Student: The target is a bacterial TusE/DsrC/DsvC family sulfur relay protein.

Target sequence: MPTLEHNGSSFEVDEDGFLLKGDDFNADWVDYVKGVEGISEMTDEHQKVIDALQEYYKKNGIAPMVRILSKTTGFPLKRIYELFPSGPGKGACKMAGLPKPTGCV

Starting minibinder: SGDDLVDFVLEIVEELDKLLDKIIDKILKDFKERNGGDEEAAEELKRIIRSIQYYVDEIMEDIMVEALRIAKALN

This is the structural model for those sequences.
């Protein structure tokens, strides 16, 4: 499994680039994914999505389906894709340090 | 235009999501009516449906990402 380094931090990732160890999540991880995803500026809206994902995962053990994320943030689906061009799963969940969303928990 | 394409694909994805919910509600209702005493089977069906819902979310995401890439090329 590959290990990557960014700004002096090391991260173990799966073959799709998702963080394997949630405890390794930090600001350097967010900055790394920002660059990979081509996001020019992190905004309060980006952070609101990340916070909502992390909070939901903490309570439920799985990332929310996109319709739940949309209701929780108040952002329409179109806005979520504008904020995260790779989408809420491959983009936002990855940046939030969560595993790839699946229903197999 | 590229923006028109994205709006159209979004409408399709949203309508498919609504249709999936209606189908799932019908399946769960029909299962309960035919098998209402088997709570273990009902819970297992709900887990299978949840897995399907997450898989459909992943497919819809891939579709949206592709539509956005195409729209950018058209704009």
């Amino acid at each position: 499994m590959p290990t990557l380094e960014h700004n002096g931090s090391s991260f173990e990732v799966d073959e799709d680039g998702f963080l394997l160890k949630g405890d390794d999540f930090n600001a350097d991880w967010v900055d790394y994914v920002k660059g990979v995803e081509g996001i020019s500026e992190m905004t309060d809206e980006h952070q609101k999505v990340i916070d909502a994902l992390q909070e939901y995962y903490k309570k439920n053990g799985i990332a929310p389906m996109v319709r739940i994320l949309s209701k929780t943030t108040g952002f329409p689906l179109k806005r979520i894709y504008e904020l995260f061009p790779s989408g809420p799963g491959k983009g936002a969940c990855k940046m939030a340090g969560l595993p790839k969303p699946t229903g197999c928990v | 235009s590229g923006d028109d394409l994205v709006d159209f694909v979004l409408e399709i994805v949203e309508e498919l999501d609504k249709l999936l919910d209606k189908i799932i509600d019908k399946i769960l209702k029909d299962f309960k009516e035919r098998n209402g005493g088997d709570e273990e089977a009902a819970e297992e069906l709900k887990r299978i449906i949840r897995s399907i819902q997450y898989y459909v979310d992943e497919i819809m995401e891939d579709i949206m990402v592709e539509a956005l890439r195409i729209a950018k090329a058209l704009n």

All structures here are computed, and every effect on binding is a prediction rather than a measurement.

The first trial changes binder Leu10 to Phe, Asp17 to Tyr and Lys18 to Asp, all in helix 1. What happens?

Tutor: Predicted binding is much stronger, and this design becomes the reference, the one that later mutations build on. Phe10 keeps leucine's contacts with target Leu77 and Lys78 and also reaches Tyr81. Tyr17 trades a salt bridge to target Arg67 for packing against Val66, Arg67 and Leu77, while binder Asp18 and Glu14 now pair with that arginine. The rings plausibly bury more surface, though this trial cannot separate the three mutations.

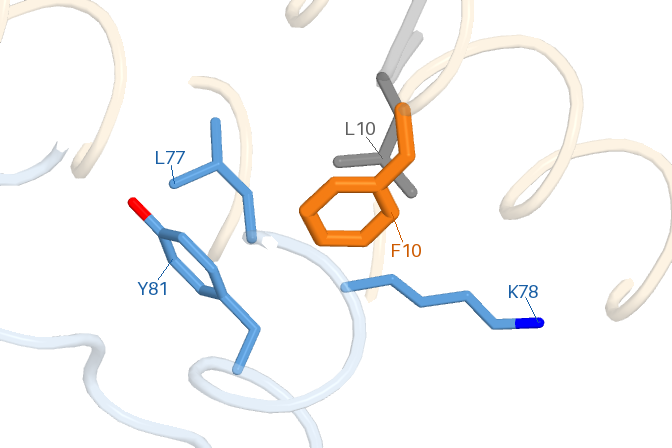
Leu10 to Phe beside target Leu77, Lys78 and Tyr81, with the old side chain gray, the new one orange and target residues blue. Only one of the repeated predictions is pictured each time, with dashes for its possible hydrogen bonds; a bond that most other predictions lack is treated as absent in the text.

Student: What about Asp57 to Lys, Glu61 to His and Leu68 to Val in helix 2?

Tutor: The predicted effect is negative, so the reference stays. Asp57 hydrogen-bonds to the target backbone at Val66, and Glu61 at Gly89 and Lys90. Those bonds vanish as Lys57 turns to target Cys104 and Val105, and His61 to Tyr81. Val68 still touches target Tyr81, so the lost acids are the likelier cause.

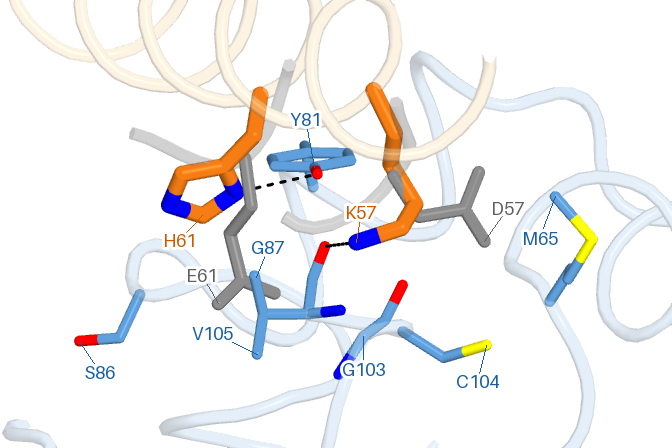
Glu61 to His and Asp57 to Lys, with target Met65, Tyr81, Cys104 and Val105.

Student: And Met60 to Gln, in the same helix?

Tutor: Predicted binding is improved, making this the new reference. Methionine only grazes target Tyr81, whereas glutamine rests against it and forms a hydrogen bond. An amide seems a better partner for the tyrosine's polar hydroxyl.

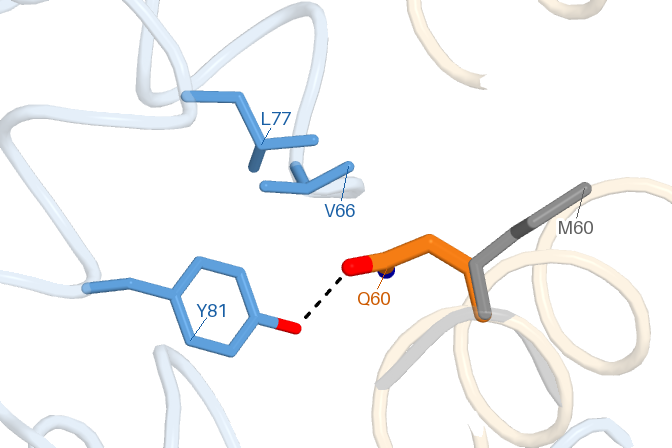
Met60 to Gln near target Val66, Leu77 and Tyr81.

Student: What does reverting Asp18 to Lys do?

Tutor: Predicted binding is essentially unchanged, and the reference keeps Asp18. Lysine finds no lasting partner, and the salt bridges from binder positions 18 and 14 to target Arg67 disappear. They appear dispensable, which suggests that the first gain comes mostly from one or both aromatic rings.

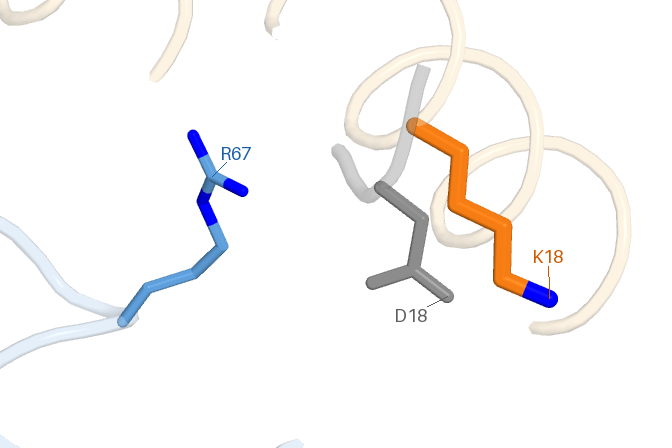
Asp18 to Lys, shown with target Arg67.

Student: How does Ser51 to His in helix 2 fare?

Tutor: It is inferior by the score. Serine hydrogen-bonds to the backbone of target Gly103, while histidine merely brushes Gly103 and Cys104. A small hydroxyl probably fits against this loop more easily than a ring.

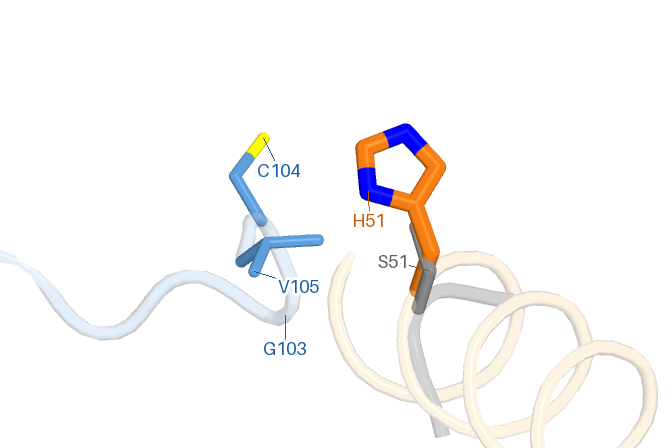
Ser51 to His beside target Gly103, Cys104 and Val105.

Student: Back in helix 1, what comes of Phe10 to Arg?

Tutor: The modelled interaction gets weaker. Arginine gives up the ring's packing with target Leu77 and Tyr81 and puts a positive charge near target Lys78, which loses its salt bridge to binder Asp7. Both repulsion and lost hydrophobic contact may contribute.

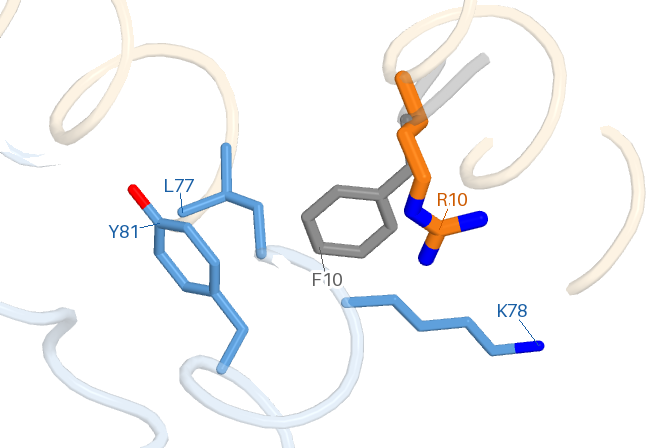
Phe10 to Arg with target Leu77, Lys78 and Tyr81.

Student: Suppose Tyr17 to Val is combined with Arg50 to Glu and Asp57 to Val in helix 2?

Tutor: Predicted binding is far weaker. In the reference, Tyr17 lies against target Val66 and Arg67, Asp57 bonds to the target backbone, and Arg50 hardly reaches target Ile62. The mutant cannot be placed reliably on the target, so there are no new contacts to explain the loss.

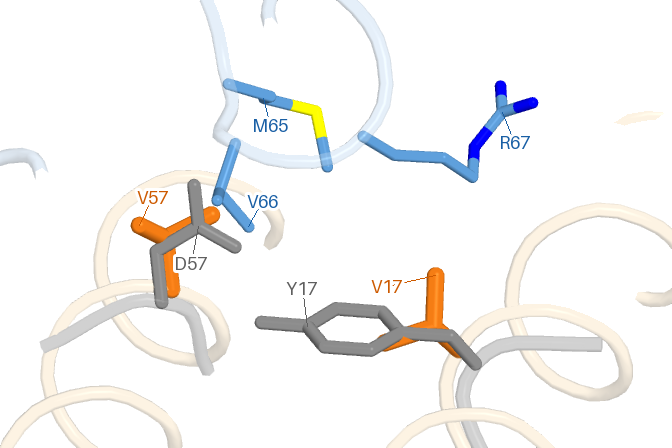
Asp57 to Val and Tyr17 to Val, with target Met65, Val66 and Arg67.

Student: What about Tyr54 to Ala in helix 2?

Tutor: Predicted binding is reduced. Tyrosine covers target Ile62, Pro64 and Met65 and hydrogen-bonds to the Ala63 backbone. Alanine only skims target Thr102 and Gly103, and binder Ser51 loses its backbone bond too. A methyl group is apparently too small to cover this loop.

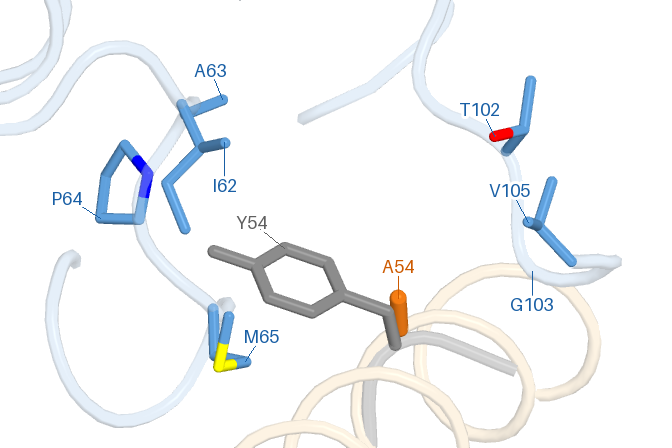
Tyr54 to Ala among target Ile62, Ala63, Pro64, Met65, Thr102 and Gly103.

Student: And Glu61 to Arg?

Tutor: The predicted effect is strongly negative. Glutamate nestles against target residues Gly87 through Lys90, bonding to the backbone where a helix begins. Such sites expose NH groups that favor a negative charge. Arginine, longer and positive, presumably cannot use them, and is left in faint contact with target Cys104 and Val105.

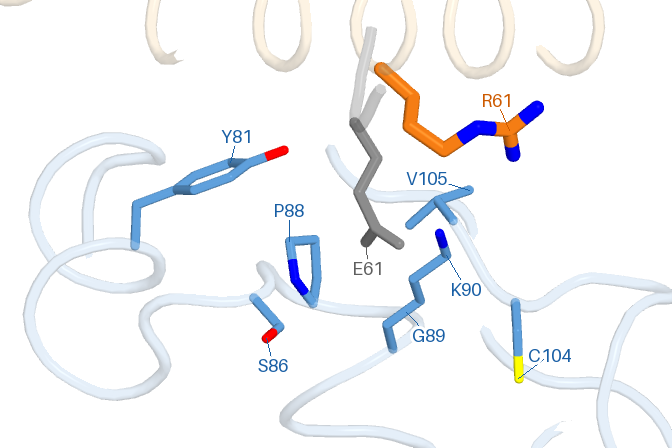
Glu61 to Arg with target Pro88, Gly89, Lys90, Cys104 and Val105.

Student: How does Glu61 to Trp compare with the reference?

Tutor: It is far inferior by the score. No trustworthy bound arrangement emerges, so the reason is uncertain, but a bulky indole cannot accept the backbone hydrogen bonds that glutamate does.

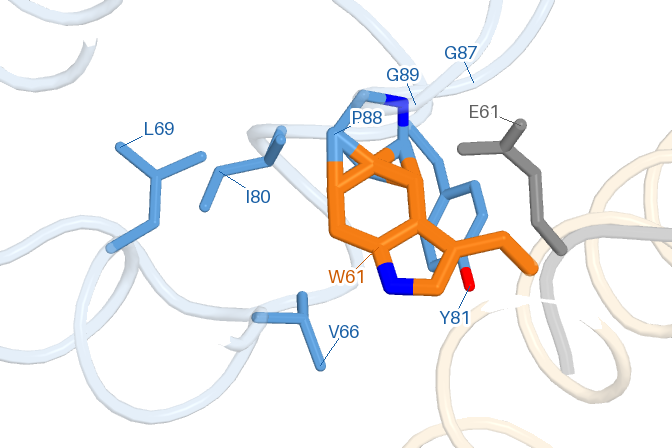
Glu61 to Trp with target Val66, Tyr81, Gly87, Pro88 and Gly89.

Student: What happens with Asp57 to Trp?

Tutor: The modelled interaction gets much weaker. Tryptophan keeps contact with target Met65 and Val66 and adds Pro64, Pro88, Gly89 and Pro101, yet loses the bond to the Val66 backbone. Touching more surface does not seem to replace a well-placed polar group.

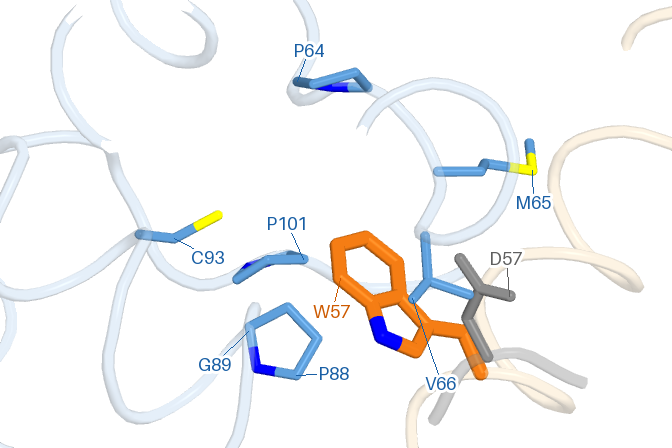
Asp57 to Trp amid target Pro64, Met65, Val66, Pro88, Gly89 and Pro101.

Student: What of Val13 to Tyr and Tyr17 to Val in helix 1, with Met64 to Val in helix 2?

Tutor: Predicted binding is weaker. Where Val13 scarcely meets target Leu77, Tyr13 packs against it and hydrogen-bonds to target Tyr81. Val64 also stays against that tyrosine. However, Val17 loses target Val66, and binder Asp21 loses its bridge to target Arg67. The smaller side chains may cost more than the new ring gains, but their effects are not separated.

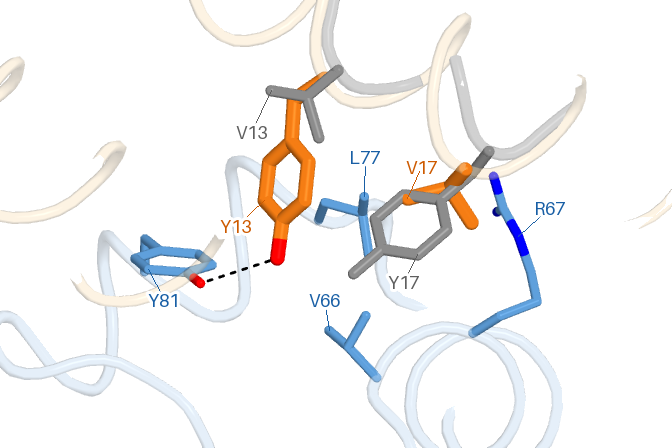
Val13 to Tyr and Tyr17 to Val near target Val66, Arg67, Leu77 and Tyr81.

Student: And Asp57 to Gly?

Tutor: Predicted binding is greatly reduced. Glycine retains neither the packing with target Met65 and Val66 nor the backbone bond, and it may also loosen the binder's helix. Since tryptophan does poorly here too, aspartate's particular fit and chemistry seem to matter.

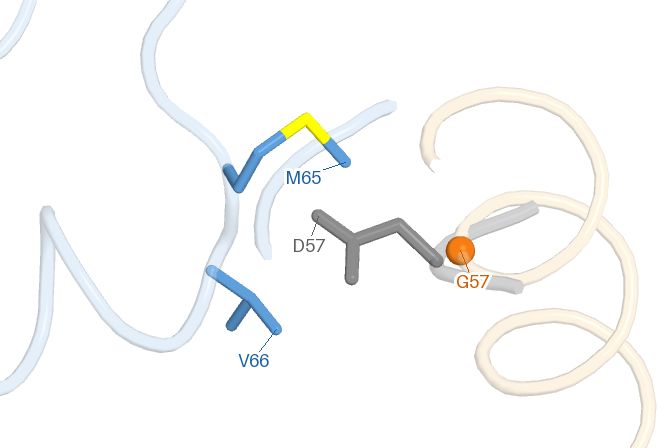
Asp57 to Gly beside target Met65 and Val66.

Student: What does reverting Tyr17 to Asp do?

Tutor: It has a large negative predicted effect. Aspartate still touches target Arg67 but loses Val66, and binder Glu14 and Asp18 no longer bridge to the arginine. This single reversion supports Tyr17 as an important part of the first gain, probably through ring packing that another acid cannot supply.

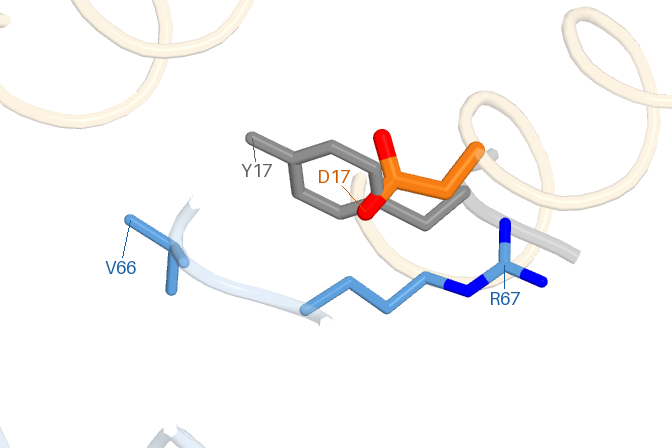
Tyr17 to Asp beside target Val66 and Arg67.

Student: How about Asp21 to Thr in helix 1, with Arg50 to Met and Leu68 to Asp?

Tutor: That design is much inferior by the score. Thr21 drops the salt bridge to target Arg67, Asp68 leaves target Tyr81, and Met50 remains peripheral, as arginine is. Binder Asp57 gains a bridge to Arg67 while binder Asp18 loses one. The lost acid and the lost leucine are both plausible causes.

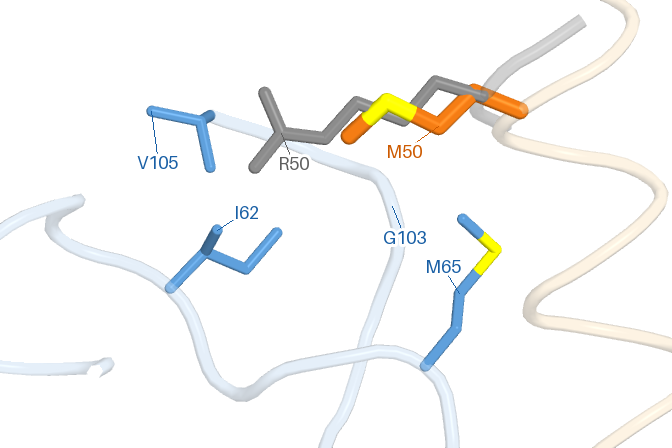
Arg50 to Met with target Ile62, Met65, Gly103 and Val105.

Student: What follows from Phe10 to Met, Asp18 to Val and Glu61 to Lys?

Tutor: Predicted binding is far weaker, and the binder's placement is too uncertain to read contacts from. The mutations remove an aromatic ring, a salt bridge and a backbone-binding acid. The single mutations at position 61 make Lys61 the main suspect, without proving it.

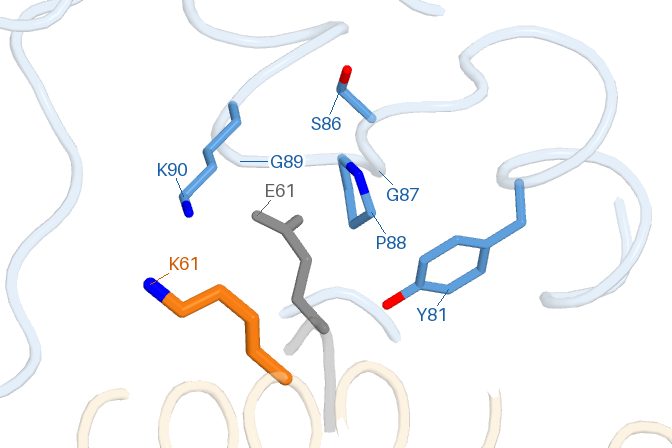
Glu61 to Lys with target Tyr81, Gly87, Pro88, Gly89 and Lys90.

Student: Which design is best overall?

Tutor: It is the reference carrying Leu10 to Phe, Asp17 to Tyr, Lys18 to Asp and Met60 to Gln. Its predicted binding is much stronger than the starting design's, and its interface is modelled with confidence.

Final sequence: SGDDLVDFVFEIVEELYDLLDKIIDKILKDFKERNGGDEEAAEELKRIIRSIQYYVDEIQEDIMVEALRIAKALN

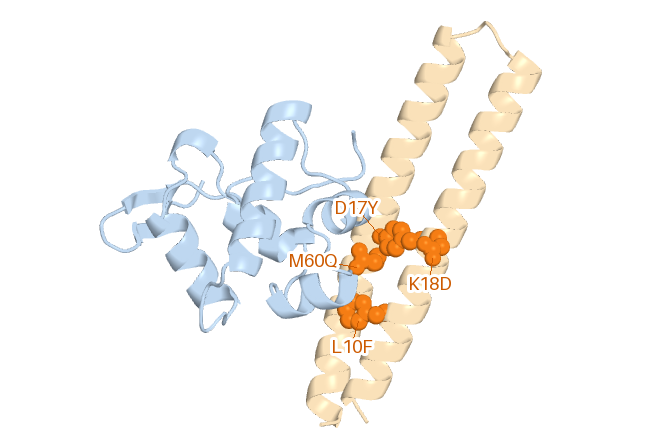
The whole final complex, with the target pale blue, the binder pale orange and side chains that differ from the start as orange spheres.

Student: So what does this target want from a binder?

Tutor: The predictions favor Asp57 and Glu61 in binder helix 2, acids that meet the target backbone at Val66 and at Gly89 and Lys90. They also favor aromatic rings: Phe10 against target Leu77, Lys78 and Tyr81, Tyr17 against target Val66 and Arg67, and Tyr54 on the target loop from Ile62 to Met65. Binder Gln60 and the small Ser51 add hydrogen bonds, while the acid at 18 appears optional.

They argue against replacing either acid at 57 or 61, putting positive charge at 10, shrinking the tyrosines at 17 and 54, or placing a ring at 51. Extra contact is unlikely to help when it costs a bond to the target's backbone.